Substitutions in a minibinder against a sigma-70 family RNA polymerase sigma factor

The site on this sigma-70 family RNA polymerase sigma factor posed a problem of mixed chemistry. Its main helix carried a few nonpolar side chains among many arginines and lysines, so a binder had to cover a narrow hydrophobic strip while accommodating the positive charge around it.

Target sequence: MFEINMTINERLRDIRDLKDAISSLENDKLELEKTYPVQSRRIRKKKARLLVAIRGIKVKRQRMIDLINQLSDENQRKILTLQYIEGVKDKHLVEVSGLKDYREVSSIRQKAIKNLERLQKQLEQPQA

Starting binder, 63 residues: SDELEELTDEFLDIVEEYVDDPNFEKKRDKLKKKALKKLKGKTEEEINEIFLEAIDNDDFEDD

This is the structural model for those sequences.
């Protein structure tokens, strides 16, 4: 259950944690399709539930991807995508990003988060 | 709104396949109107949970 008032850090952590959930649910769906070539109603119901669950998680991720892509700074978009969308581990971010060192990565990440917080507030109309 | 209608249609497409009822198309407009009233003002996350519960409870068999 997600509230509209989640901070950017909370949303990013949530999205990163859900990456494995998508993979697990997609594998469950494939296994049902392989195991039961004739689809009983009970199996179709399990598949429908999996499809809705997968869609919900993908929607959350896509909304964050869209928000990240609104950042004007290319390195800010790159760092957040690598870390939270692709799941690149902290120890590999410097190498994969091509940035100078981890202090630079950390600085870019913090500025990106601050910019996303500003964007999120702009999209939340006080009256809407 | 148009976004809510599209989302509702996506979920009803999923429901149609699992229910596998040749009469579903006759019920679809009624179900859609009923769903839109219930879903108005809800977040996409809340809507997703509502459809998960409806599937678990077989709410689409009885209309």
């Amino acid at each position: 259950m997600f509230e509209i008032n989640m901070t950017i850090n909370e949303r990013l952590r949530d999205i990163r944690d859900l990456k494995d959930a998508i993979s697990s649910l997609e594998n469950d769906k494939l296994e049902l399709e392989k195991t039961y070539p004739v689809q009983s109603r009970r199996i179709r119901k399990k598949k429908a539930r999996l499809l809705v669950a997968i869609r919900g998680i993908k929607v959350k991720r896509q909304r964050m991807i869209d928000l990240i892509n609104q950042l004007s700074d290319e390195n800010q978009r790159k760092i957040l995508t690598l870390q939270y969308i692709e799941g690149v581990k902290d120890k590999h971010l410097v190498e994969v990003s091509g940035l100078k060192d981890y202090r630079e990565v950390s600085s870019i990440r913090q500025k990106a988060i601050k910019n996303l917080e500003r964007l999120q507030k702009q999209l939340e109309q006080p009256q809407a | 709104s148009d976004e809510l209608e599209e989302l509702t249609d996506e979920f009803l497409d999923i429901v149609e396949e699992y229910v596998d009822d040749p009469n579903f198309e006759k019920k679809r407009d009624k179900l859609k109107k009923k769903a839109l009233k219930k879903l108005k003002g809800k977040t996409e996350e809340e809507i997703n949970e509502i459809f998960l519960e409806a599937i678990d409870n077989d709410d689409f068999e009885d209309d």

All structures and binding effects described here came from computational prediction, with no measurement at the bench.

The starting binder engaged the target mainly through helices 1 and 3. Binder residues F11, I14, L52 and I55 covered the strip formed by target A48, L51 and V52, while binder E10, E45, D56, D58 and E61 formed salt bridges around it. Each mutant was built from the best design so far, called the reference, and compared with it.

1. I55E put a carboxylate on binder helix 3, where the isoleucine had rested against target K45 and A48. Placed in the reference, it shifted predicted binding very unfavorably. The mutant had no reliable bound arrangement, so its contacts could not be read. A likely cost was stripping water from a charged group beside target A48, for which the nearby lysine apparently did not compensate. The starting design remained the reference.

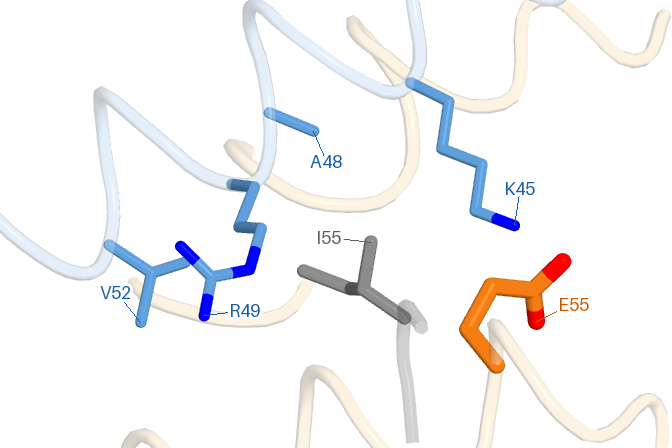
I55E laid onto the earlier design's pose, with the old side chain in gray, the new one in orange and target K45, A48, R49 and V52 in blue. Each close-up shows one of several predicted models, with close polar atoms joined by dashes; the text goes by what most predictions agree on, which may be fewer bonds.

2. Y18D replaced a tyrosine on binder helix 1 that lay against target R44, K45 and A48 and made a backbone hydrogen bond to R44. Honestly, the mutant looked like a step backward in the prediction. Its placement on the target was uncertain. The ring had probably covered the alanine and the aliphatic stems of the basic residues, which a short aspartate could not do despite its complementary charge. Y18 was kept.

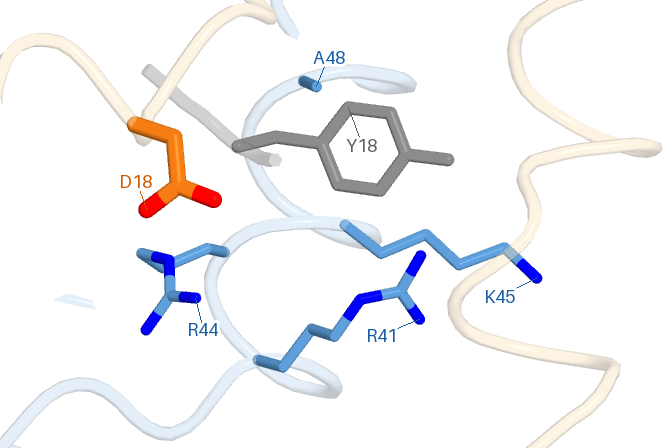
Y18D laid onto the earlier design's pose, with target R41, R44, K45 and A48.

3. The binder was altered by L7Y, at a helix 1 leucine that touched target R55. Its predicted grip on the target was thereby tightened. The tyrosine kept that contact and also reached target F2 and V59, while binder K42 gained a backbone-to-backbone hydrogen bond with target E3. The larger ring seemed to bring the target's N-terminal loop into the interface alongside the helix. The L7Y mutant became the reference.

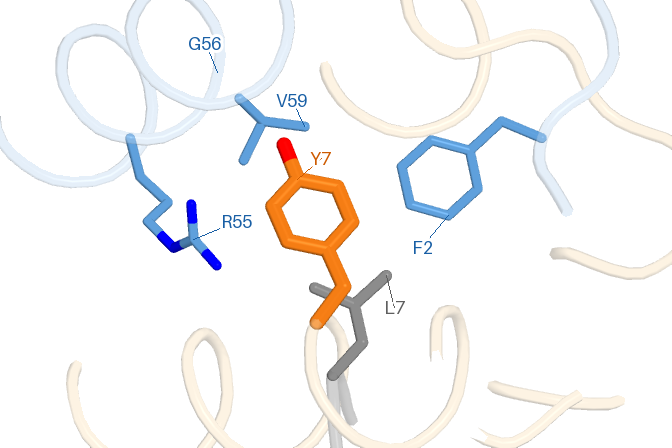
L7Y with target F2, R55, G56 and V59.

4. I55D introduced a short acid on binder helix 3, where the isoleucine now touched target A48 and R49. In the reference, this substitution moved modelled binding sharply in the unfavorable direction. No dependable pose emerged. As with glutamate, the probable cause was a charge where a nonpolar group had covered the target's alanine. I55 was retained.

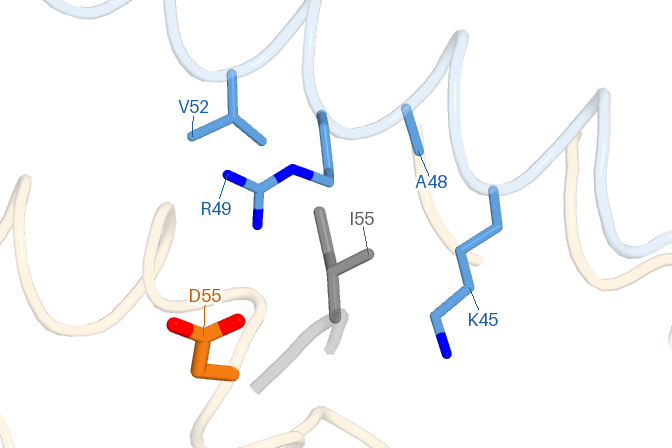
I55D superimposed on the earlier design's pose, with target K45, A48, R49 and V52.

5. E44D shortened a glutamate on binder helix 3 that contacted target F2 and formed a salt bridge with target R63. In computed binding, the mutant looked like a wash. The aspartate preserved the salt bridge and touched target V59 instead of F2. Binder L4 and Y7 also lost target F2, and binder K42 lost its hydrogen bond to target E3. The contacts did not explain why these losses cost so little. The reference was unchanged.

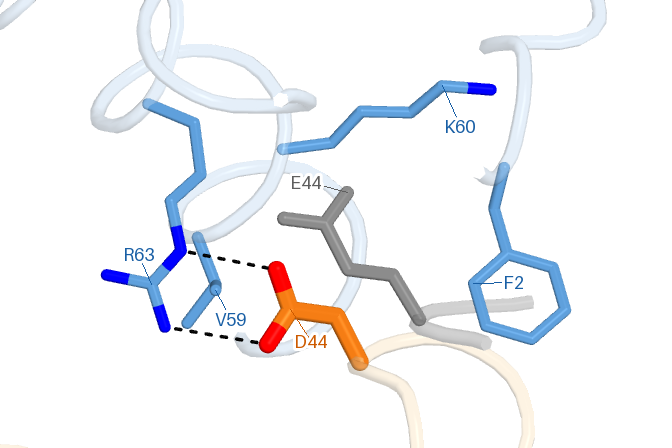
E44D with target F2, V59, K60 and R63.

6. Binder helix 3 was altered by L52M, at a leucine that sat against target R49 and V52. The expected grip stayed about as it was. Methionine held both contacts and added target A53, and binder F51 settled against target V52. One nonpolar side chain apparently stood in for another, with the added contact perhaps offset by the cost of ordering a more flexible chain. The substitution was not carried forward.

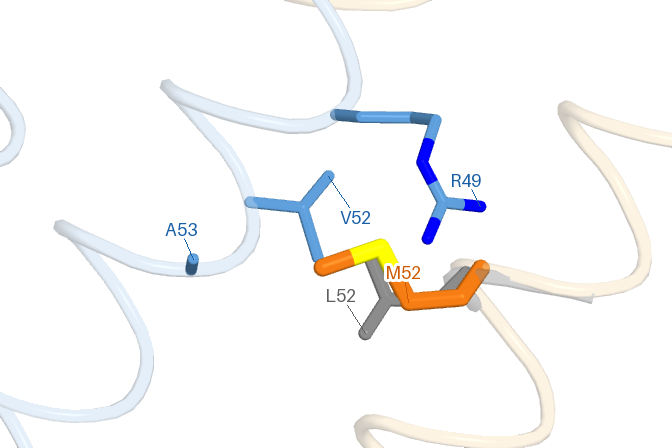
L52M with target R49, V52 and A53.

7. V19L enlarged a valine on binder helix 1 that only grazed target R41 and R44. Placed in the reference, it shifted predicted binding favorably. The leucine was just as marginal to the interface. Elsewhere, binder E3 gained contact with target R63 and binder E44 with target K60, while binder Y7 lost target R55. Direct contact did not explain the gain, though leucine's greater helix propensity may have steadied helix 1 or adjusted its seating. The reference now carried L7Y+V19L.

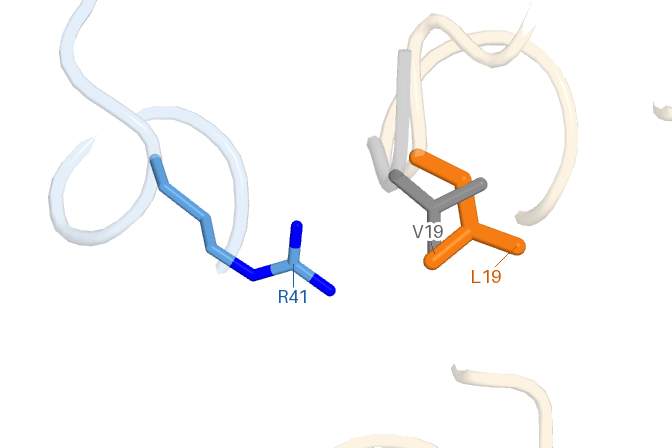
V19L with target R41.

8. I55W set an indole on binder helix 3, where the isoleucine met target K45 and A48. Frankly, the mutant looked like a long step backward in the model. The tryptophan touched target K45, A48 and R49 and hydrogen-bonded to the K45 backbone. However, binder Y18 lost target A48, binder L52 lost target R49, and the hydrogen bond between binder K42 and target E3 disappeared. The bulky ring probably made its own contacts by displacing its neighbors. The reference kept I55.

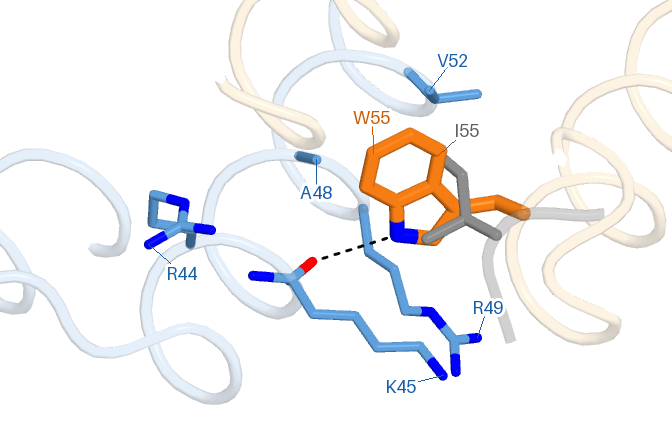
I55W with target R44, K45, A48, R49 and V52.

9. The binder was altered by E44Q, neutralizing a helix 3 glutamate that touched target F2 and K60 and was salt-bridged to target R63. Its computed hold on the target was thereby strengthened. Glutamine gave up R63, stayed against F2 and K60, and hydrogen-bonded to the backbone of target G56. An amide can donate a hydrogen bond to a backbone carbonyl, which a carboxylate cannot, and this plausibly outweighed the lost ion pair. The reference became L7Y+V19L+E44Q.

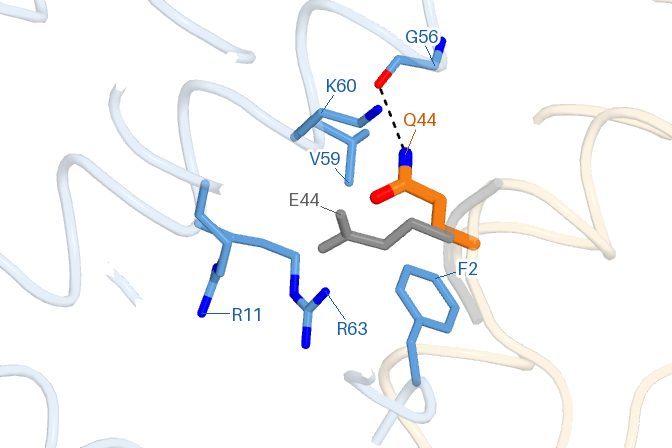
E44Q with target F2, R11, G56, V59, K60 and R63.

10. F51W enlarged a ring on binder helix 3 that scarcely reached target V52. Introduced into the reference, it shifted expected binding unfavorably. The tryptophan likewise only brushed V52. Binder F11 gained target R55 and binder Q44 gained target V59, but binder E3 lost target F2 and R63, and binder L4 also lost F2. The extra bulk may have nudged the binder's helices and drawn the start of helix 1 off the target. F51 stayed.

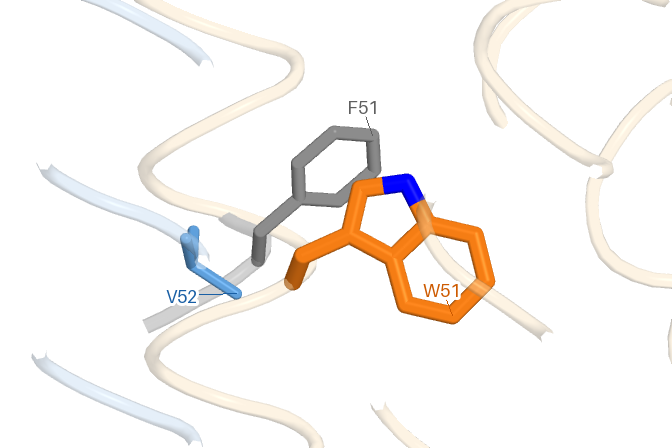
F51W with target V52.

11. I55Q placed a neutral amide on binder helix 3, where the isoleucine lay on target A48. As predicted, binding in this mutant looked like a major step backward. Glutamine touched target A48 and R49, but binder D56 lost its backbone hydrogen bond to target K45. Charge alone therefore could not account for the losses at this position, which seemed to need both a nonpolar surface and a compact shape. The reference stood.

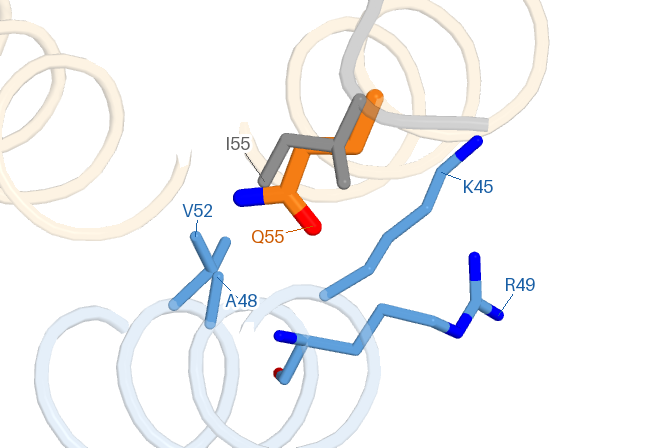
I55Q with target K45, A48, R49 and V52.

12. The binder's C-terminal loop was altered by D58W, at an aspartate that formed salt bridges with target R41 and K45. The modelled grip was left essentially as it was. Both bridges went, and the tryptophan only skimmed K45. Binder Y18 exchanged target R44 and K45 for target K29, K47 and L51. That rearrangement may have compensated, or ion pairs on a mobile loop may have been worth little. The substitution was not adopted.

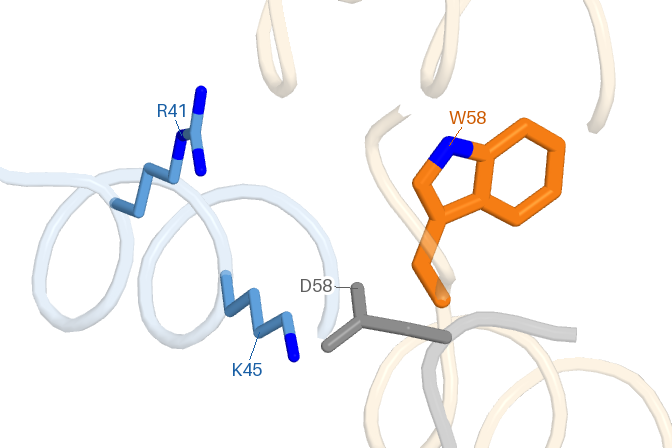
D58W with target R41 and K45.

13. F51R put a positive charge in place of the binder helix 3 phenylalanine at the fringe of target V52. In the reference, it moved computed binding in the unfavorable direction. Arginine hardly touched V52 either, and binder Y7 regained target R55, so the contacts offered no clear explanation. Taken with F51W, the result suggested that phenylalanine suited the binder's own packing, although repulsion from the basic target could also have counted against arginine. F51 was again retained.

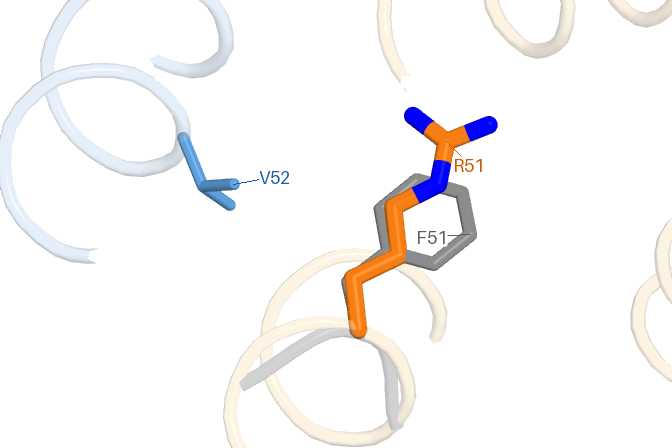
F51R with target V52.

14. Y7I swapped the ring on binder helix 1, then against target F2, G56 and V59, for a branched aliphatic group. Honestly, the mutant looked like a setback for predicted binding. Isoleucine made no consistent contact with the target. Binder E3 and L4 lost target F2, and binder K42 lost its hydrogen bond to target E3. New contacts from binder Q44 to target V59 and binder F51 to target V52 evidently did not make up for this. Like the original leucine, isoleucine probably lacked the reach to engage the target's N-terminal loop. Y7 remained.

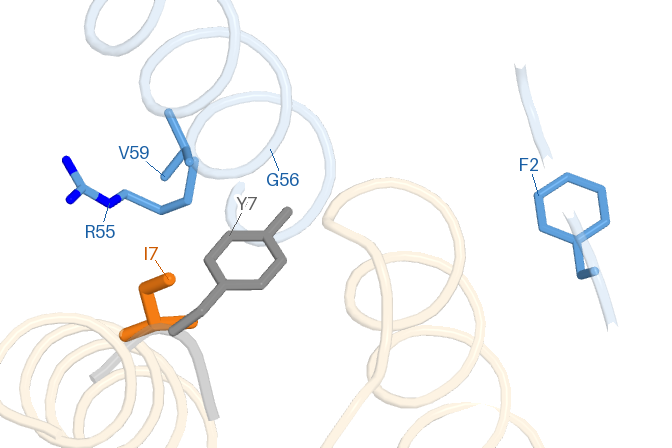
Y7I with target F2, R55, G56 and V59.

15. The binder was altered by I47L, exchanging a helix 3 isoleucine that touched target F2 for its isomer. Its predicted grip was thereby loosened. Leucine still touched F2, and no contacts changed elsewhere, which left the loss unexplained. The different branching may have fitted less closely against the target's ring or the binder's core. The reference kept I47.

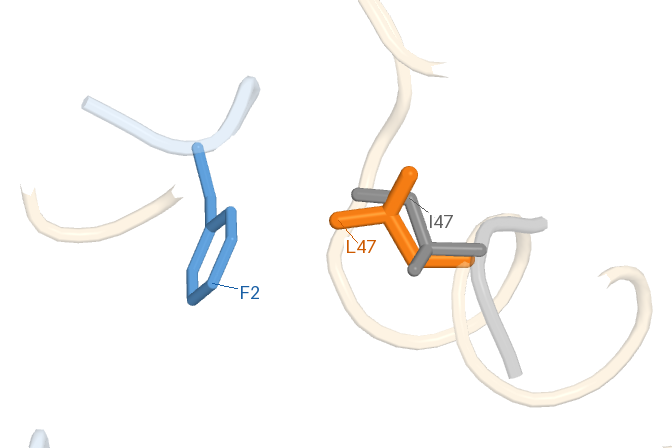
I47L with target F2.

16. I55D was made again on binder helix 3, now in the L7Y+V19L+E44Q background, where the isoleucine contacted target A48. Placed in this reference, it shifted modelled binding very unfavorably. Once more the binder could not be positioned reliably. The gains elsewhere apparently could not offset a carboxylate over the hydrophobic strip, and the substitution was dropped.

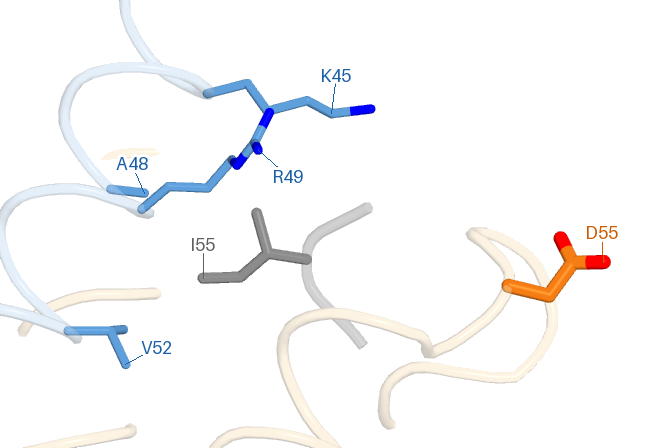
I55D overlaid on the earlier design's pose, with target K45, A48, R49 and V52.

The best design overall was L7Y+V19L+E44Q. Its predicted binding was far better than that of the starting design, and its interface was modelled with confidence.

Final sequence: SDELEEYTDEFLDIVEEYLDDPNFEKKRDKLKKKALKKLKGKTQEEINEIFLEAIDNDDFEDD

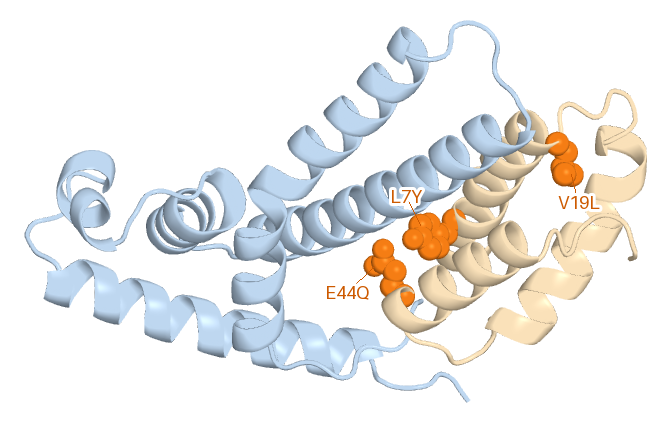
The whole final complex, with the target in pale blue, the binder in pale orange and the side chains of L7Y+V19L+E44Q as orange spheres.

The predictions favored a binder with a closely fitted nonpolar center, in which F11, I14, L52 and I55 covered target A48, L51 and V52. Binder position 55 was the most sensitive of those tested: isoleucine was strongly preferred to either acid, a neutral amide or a bulky indole. Position 52 accepted leucine or methionine. At one end of this strip, binder Y18 was favored over aspartate, despite the surrounding positive charge.

At the other end, the predictions favored engaging target F2 and its loop, with a tyrosine at binder position 7 spanning target F2, G56 and V59 and an isoleucine at binder position 47. Binder position 44 did best with a neutral amide able to bond to the backbone of target G56. Leucine at binder position 19 and phenylalanine at 51 were preferred with little direct contact, possibly because they supported the fold.

Around the rim, binder E3, E10, E45, D56, D58 and E61 paired with the target's arginines and lysines, although D58 could be replaced by tryptophan without a clear penalty. The predictions argued against trading nonpolar or aromatic cover for acids merely because the target was basic, against adding bulk or charge at binder positions 51 and 55, and against giving up the ring at position 7.